The target is a calcineurin-like phosphoesterase domain-containing protein from Akkermansia.

Target sequence: MKIGIFSDLHDRTDHLEPAMRQMRLMDCGHFFFLGDCTTPESFLRILELTGGLPLDAVPGNNDYELLLMQRMAANSPAARLHPEHAIITRYGMKFSLSHYPKYAMQEARKGSVDAALYGHTHQAAREMYGGCLLANPGELQGRTGRIGFGILDTDSRMMNLHAVDFSAS

Starting minibinder sequence: SFDFSEEELGELAEQAFLGQLAKQLGEDATEEEVEERALTMSEEDYQEAKAKMEKKLAQLLALIKALQEKEAQ

Here is the predicted structure of the unmutated complex.
């Protein structure tokens, strides 16, 4: 399975649209969102653009309207908005999902998951910590000058980092 | 469902207000800094901001409900 992984949108839905198109064209069948959307309107746009494909999301430090976002996810059959730190199993891989690097680092050090994924720093990163993939897909806001996402292939257990292509039409 | 009690609508409006205030302070503002700024507002300014957020919230909930009713048909 190819999992599209994105984070730190900060209401840049104009960046979300080409990113989601790109991930879907690259055969992503499942999405992980690692927090900081930050409005319910932006979260609604995420839910729309996943197009009924599965979504696992965690809240970030700028996601203040959690009650509404939880209700929106609950009324979307394919979406889950998890607590701040989630341990989930998908496609034979065990994941740690969080917005915050501290949870990802804790799980990687314990060797308790196959991949520990985080956001918050806006810095794309990919490394192996023992047998654990420790990774950040980067940001969709563009605060650092790079707008990107990750695609994780559960068959190879590898994540590739991609820049959003704004030239496609 | 999107049927909220009066208490829940109050919580939604408060969260919307804090989110708006956080944007004014910047993305690096902590939750504590946002809450401290809220506490320094005059009661009049706070009630005006909350009422504005309640109106925006009502519009958003109507939109989400309409989209979900269309999907159910």
């Amino acid at each position: 399975m190819k999992i599209g992984i994105f984070s730190d949108l900060h209401d840049r839905t104009d960046h979300l649209e080409p990113a989601m198109r790109q991930m879907r064209l690259m055969d992503c069948g499942h999405f992980f969102f690692l927090g900081d959307c930050t409005t319910p309107e932006s979260f609604l746009r995420i839910l729309e653009l996943t197009g009924g494909l599965p979504l696992d999301a965690v809240p970030g430090n700028n996601d203040y309207e959690l009650l509404l976002m939880q209700r929106m996810a609950a009324n979307s059959p394919a979406a889950r908005l998890h607590p701040e730190h989630a341990i989930i199993t998908r496609y034979g891989m065990k994941f740690s999902l969080s917005h915050y690097p501290k949870y990802a680092m804790q799980e990687a050090r314990k060797g308790s998951v196959d991949a520990a994924l985080y956001g918050h720093t806006h810095q794309a990163a990919r490394e192996m910590y023992g047998g654990c993939l420790l990774a950040n897909p980067g940001e969709l806001q563009g605060r650092t000058g790079r707008i990107g996402f990750g695609i994780l292939d559960t068959d190879s257990r590898m994540m590739n980092l991609h820049a959003v292509d704004f030239s496609a039409s | 469902s999107f049927d909220f009690s009066e208490e829940e609508l109050g919580e939604l409006a408060e969260q919307a207000f804090l989110g708006q205030l956080a944007k004014q302070l910047g993305e690096d503002a902590t939750e504590e800094e946002v809450e401290e700024r809220a506490l320094t507002m005059s009661e009049e300014d706070y009630q005006e901001a909350k009422a504005k957020m309640e109106k925006k919230l009502a519009q958003l909930l109507a939109l989400i409900k309409a989209l979900q009713e269309k999907e159910a048909q």

All structures and binding effects described here are computed predictions, not measurements.

## Design 1: E11I/E31P

The predicted binding outlook for E11I/E31P is positive relative to the starting sequence. In the binder's first helix, Ile11 lies against target Leu67 as Glu11 did, but offers it a wholly nonpolar surface. Pro31, in the second helix, only grazes target Asn61 and Tyr64, much as Glu31 grazed Tyr64. Nearby, binder Glu8 gains contact with target Leu67. A better hydrophobic match or a stiffer backbone could each contribute, and this design cannot separate them. It becomes the template, the best design so far, on which further swaps are made and judged.

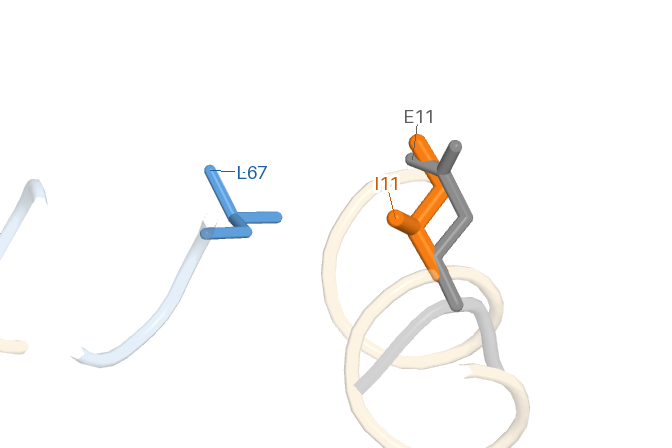
E11I beside target Leu67, with the old side chain in gray, the new one in orange and the target residue in blue. Throughout, dashed lines are the polar contacts of just the one model drawn; the text goes by what most predictions agree on, which may be fewer bonds.

## Design 2: F2Y

For the F2Y variant, the computed verdict is a roughly equivalent binder. Phe2, in the binder's N-terminal loop, rests on a helical patch of the target formed by Leu68, Arg71, Met72 and Asn75. Tyr2 keeps all of these partners except Leu68, suggesting that the ring does the work and the hydroxyl adds little. The template keeps Phe2.

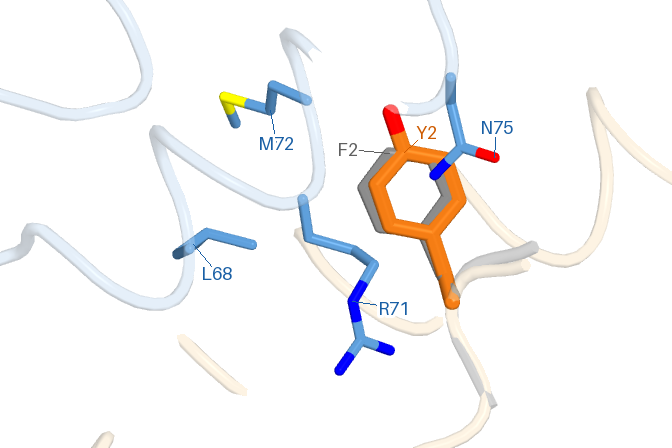
F2Y with target Leu68, Arg71, Met72 and Asn75.

## Design 3: K56R

With K56R, binding to the target is predicted to improve. Lys56, in the binder's third helix, has no stable partner on the target, whereas Arg56 forms salt bridges with target Glu41 and Glu65. The charge is unchanged, so the benefit probably comes from arginine's reach and its broad guanidinium group, which can engage both carboxylates. Arg56 joins the template.

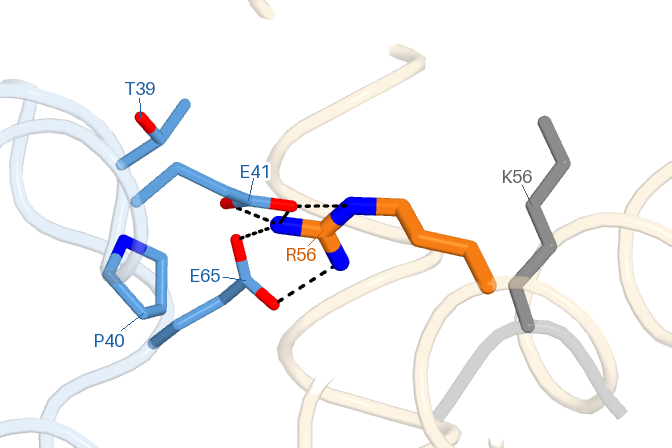
K56R with target Thr39, Pro40, Glu41 and Glu65.

## Design 4: E27L/D28E

Modelled binding under E27L/D28E is improved. In the loop after the binder's first helix, Glu27 lay against target His10, made a backbone hydrogen bond with Asn62, hydrogen-bonded to Gln141 and paired with Arg143. Binder Asp28 also paired with Arg143. Leu27 and Glu28 only brush these partners, so the local contacts do not explain the gain.

Elsewhere, binder Asp3 gains a backbone hydrogen bond to target Arg71, and binder Phe4 and Gln15 reach target Leu67 and Tyr64, respectively. Binder Leu12, Ala16 and Lys23 lose their respective contacts with target Leu68, Glu65 and Asp11. The binder may therefore be seated a little differently. Both swaps are carried forward.

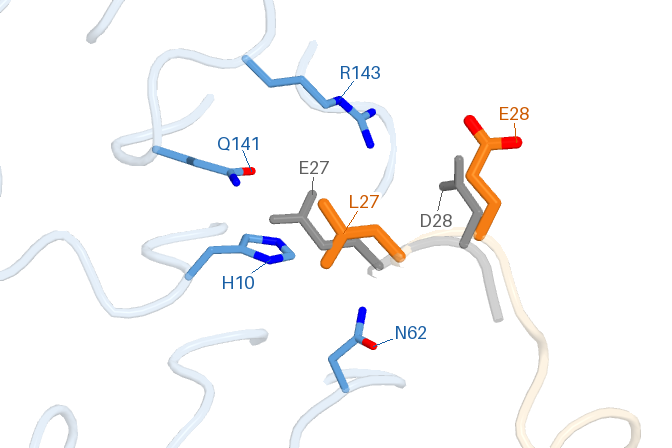
E27L/D28E with target His10, Asn62, Gln141 and Arg143.

## Design 5: F2L/A22D

The predicted outlook for F2L/A22D is negative. Binder Leu2 retains only target Arg71, giving up the contacts that the phenyl ring made with Leu68, Met72 and Asn75. In the first helix, Asp22 still meets target Tyr64, but puts a charge where alanine offered a methyl group. Either the reduced coverage or the cost of partly burying a carboxylate could be responsible. Neither swap is kept.

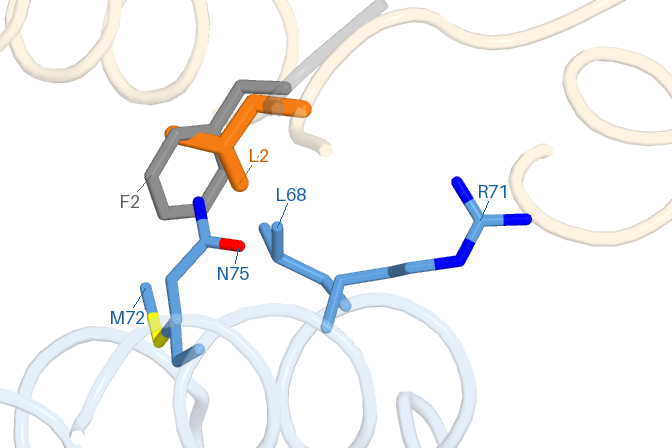
F2L with target Leu68, Arg71, Met72 and Asn75.

## Design 6: E8M/A29V

The E8M/A29V variant is computed to be about as good a binder as the template. Met8, in the first helix, preserves the packing of Glu8 against target Leu67 but loses its salt bridge to Arg71. In the binder's loop, Ala29 skimmed target Asn61, and Val29 has no lasting contact. Binder Pro31 now settles against target Tyr64. The salt bridge appears dispensable, unless the other changes offset its loss. The template is unchanged.

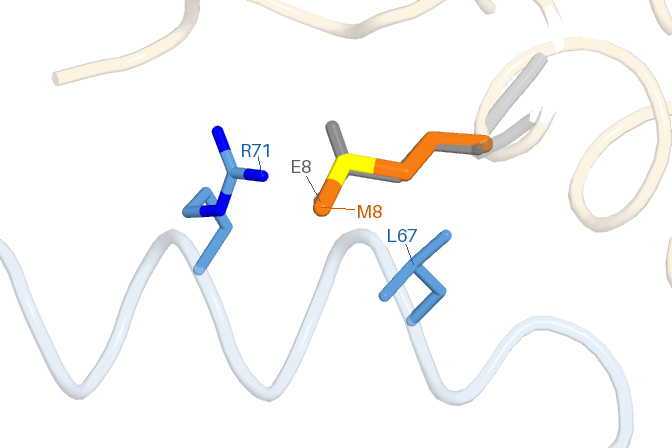
E8M with target Leu67 and Arg71.

## Design 7: F2I/R56P

For F2I/R56P, binding is expected to deteriorate sharply. Of the target patch that Phe2 covered, Ile2 reaches only Asn75, and binder Ser1 loses its backbone hydrogen bond to target Arg71. Pro56 abandons the salt bridges to target Glu41 and Glu65 and, lacking an amide hydrogen, may also distort the third helix. Separate parts of the interface suffer together, so the large loss cannot be assigned to one swap. Both are discarded.

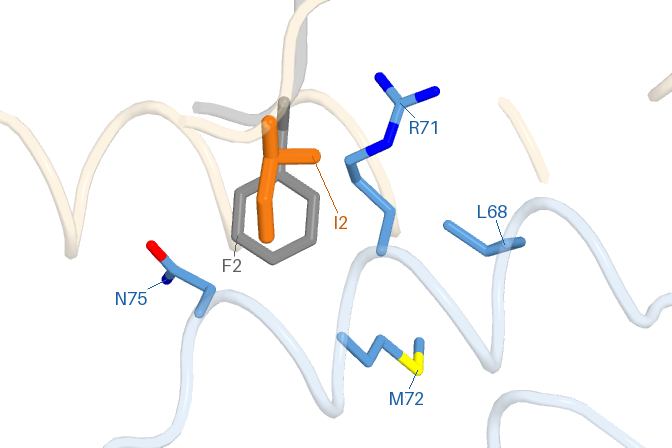
F2I with target Leu68, Arg71, Met72 and Asn75.

## Design 8: E28D

Predicted binding under E28D is essentially preserved. The shorter Asp28 restores the binder loop's salt bridge to target Arg143, which Glu28 hardly reaches. An ion pair on a loop may repay little more than the cost of shedding water and fixing the side chains. The result also suggests that D28E contributed little to design 4. The template retains Glu28.

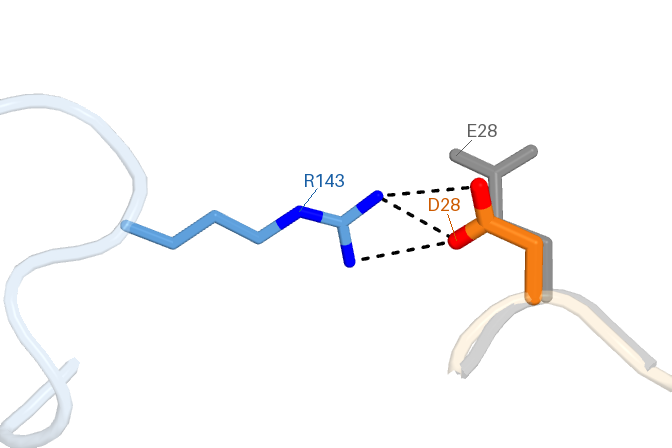
E28D beside target Arg143.

## Design 9: L27E

For L27E, the modelled binding outlook is negative. Binder Glu27 regains hydrogen bonding with target Asn62 and Gln141 and its salt bridge to Arg143, and it both lies against and bonds to His10. The wider changes of design 4 also reverse, including the contacts gained by binder Asp3, Phe4 and Gln15. This single swap points to Leu27 as the source of that earlier improvement. Glutamate may be costly to desolvate here, or may hold the binder in a less favorable position despite its richer local bonding. Leu27 stays.

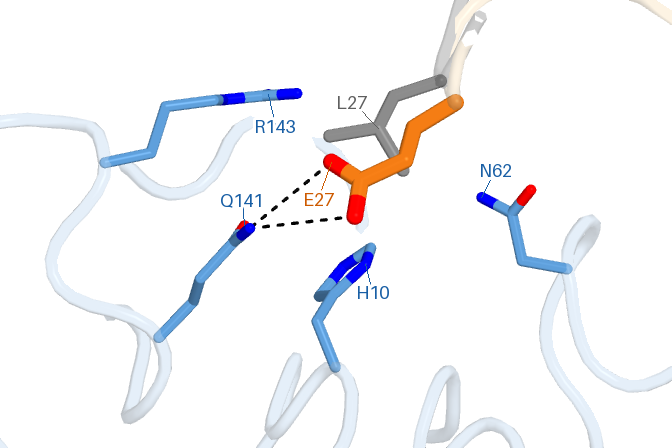
L27E with target His10, Asn62, Gln141 and Arg143.

## Design 10: L60F/L67Y

The computed verdict on L60F/L67Y is a severely impaired binder. Both positions are in the binder's third helix. Leu60 touched target Pro40 and Glu65, whereas Phe60 keeps Pro40, leaves Glu65 and spreads onto Glu41, Leu68 and Met72. Binder Tyr67 meets target Leu44, as the leucine did. Meanwhile, binder Arg56 and Leu63 lose their packing against target Glu65 and Met72, respectively. The added bulk plausibly crowds a closely fitted helix face, though neither ring is tested alone. The template keeps both leucines.

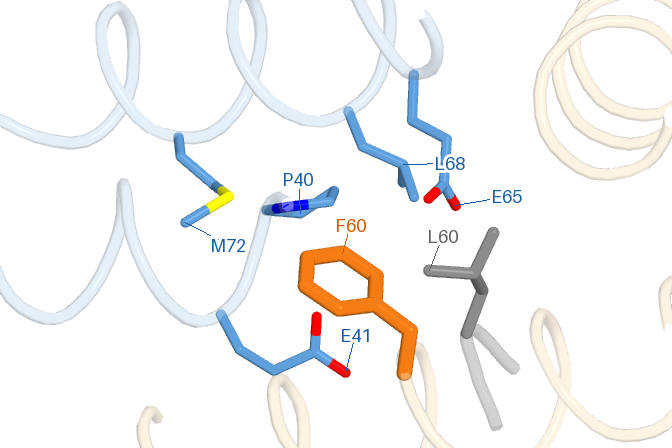
L60F with target Pro40, Glu41, Glu65, Leu68 and Met72.

## Design 11: F2Y/I11E

With F2Y/I11E, binding is predicted to remain about the same. Binder Tyr2 here covers the same target residues as Phe2, including Leu68, and Glu11 lies against target Leu67 in place of isoleucine. This agrees with design 2 in suggesting that either aromatic ring suits the patch. Neither swap is adopted.

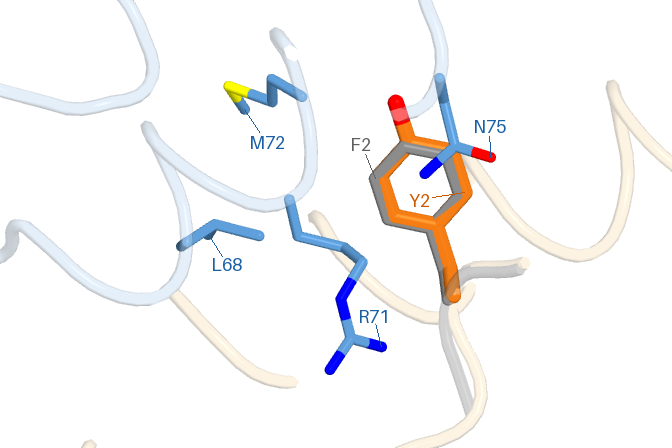
F2Y with target Leu68, Arg71, Met72 and Asn75.

## Design 12: L21V

Computed binding under L21V is largely unchanged. Position 21 is in the binder's first helix, and neither leucine nor valine there makes persistent contact with the target. Valine is generally less suited to helices, but any such cost seems small at this site. Leu21 remains in the template.

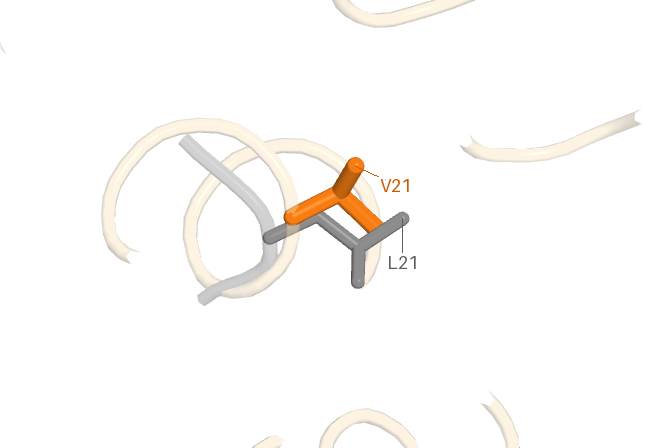
L21V, with no target residue near enough to be drawn.

## Design 13: L63R

The predicted outlook for L63R is strongly negative. Leu63, in the binder's third helix, fits against target Glu41 and Met72. Arg63 instead lies along target Leu44 and forms a salt bridge with Glu48. Binder Arg56 and Leu60 both lose their packing against target Glu65, and binder Phe4 leaves target Leu67. The long, charged side chain appears to shift the binder, and the new ion pair does not seem to make up for the lost fit. The swap is dropped.

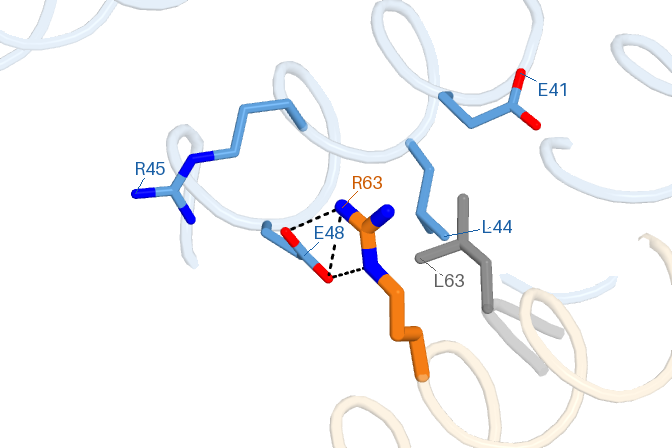
L63R with target Glu41, Leu44, Arg45 and Glu48, showing the old binder superimposed on the new pose.

## Design 14: F4I

For the F4I variant, the modelled verdict is a comparable binder. Phe4, in the binder's N-terminal loop, contacts target Leu67, Leu68 and Arg71, while Ile4 merely grazes Arg71. The contacts do not explain why this loss is tolerated, but the ring seems less important than its packing would suggest. The template keeps Phe4.

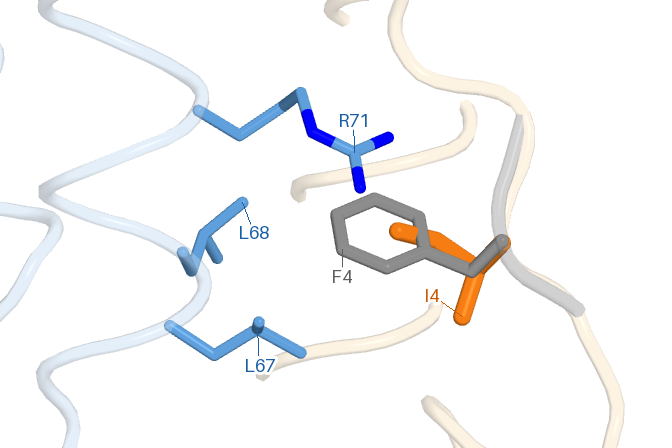
F4I with target Leu67, Leu68 and Arg71.

## Design 15: I11E

With I11E, binding is expected to persist at about the same level. Both side chains lie against target Leu67 from the binder's first helix, glutamate presumably through its methylene groups. This suggests that the gain in design 1 owed more to Pro31 than to Ile11, although E31P is never tested alone and the template has since changed. Ile11 is retained.

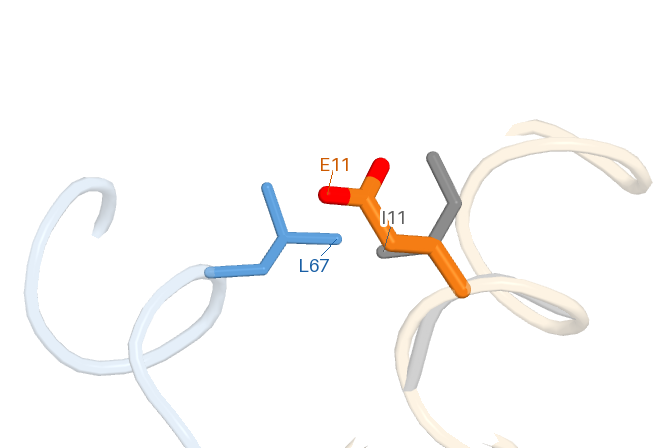
I11E beside target Leu67.

## Final design and target preferences

The best overall is design 4, which carries E11I/E27L/D28E/E31P/K56R relative to the start. It is predicted to bind far better than the starting sequence, and its interface is modelled with confidence.

Final sequence: SFDFSEEELGILAEQAFLGQLAKQLGLEATPEEVEERALTMSEEDYQEAKAKMEKRLAQLLALIKALQEKEAQ

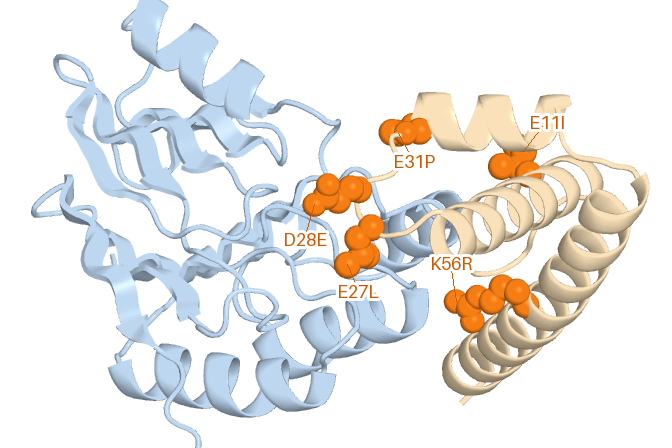
The final complex, with the target in pale blue, the binder in pale orange and the side chains that differ from the start as orange spheres.

On the binder's third helix, the predictions favor arginine at position 56, bridging target Glu41 and Glu65, and leucines at 60, 63 and 67 against the target surface around Pro40, Leu44 and Met72. They favor Phe or Tyr at binder position 2, over target Arg71, Met72 and Asn75, and leucine rather than glutamate at 27. The first helix covers target Tyr64 and Leu67, with binder Gln15 bonding to the target backbone, although that residue is never varied. Binder positions 4, 8, 11, 21, 28 and 29 tolerate the swaps tried.

The clearest things to avoid are arginine at binder position 63 and glutamate at 27, both of which weaken predicted binding despite forming salt bridges. On the less certain evidence of paired swaps, the predictions also favor keeping Pro31 and disfavor aliphatic residues at 2, aspartate at 22, proline at 56 and aromatic rings at 60 and 67.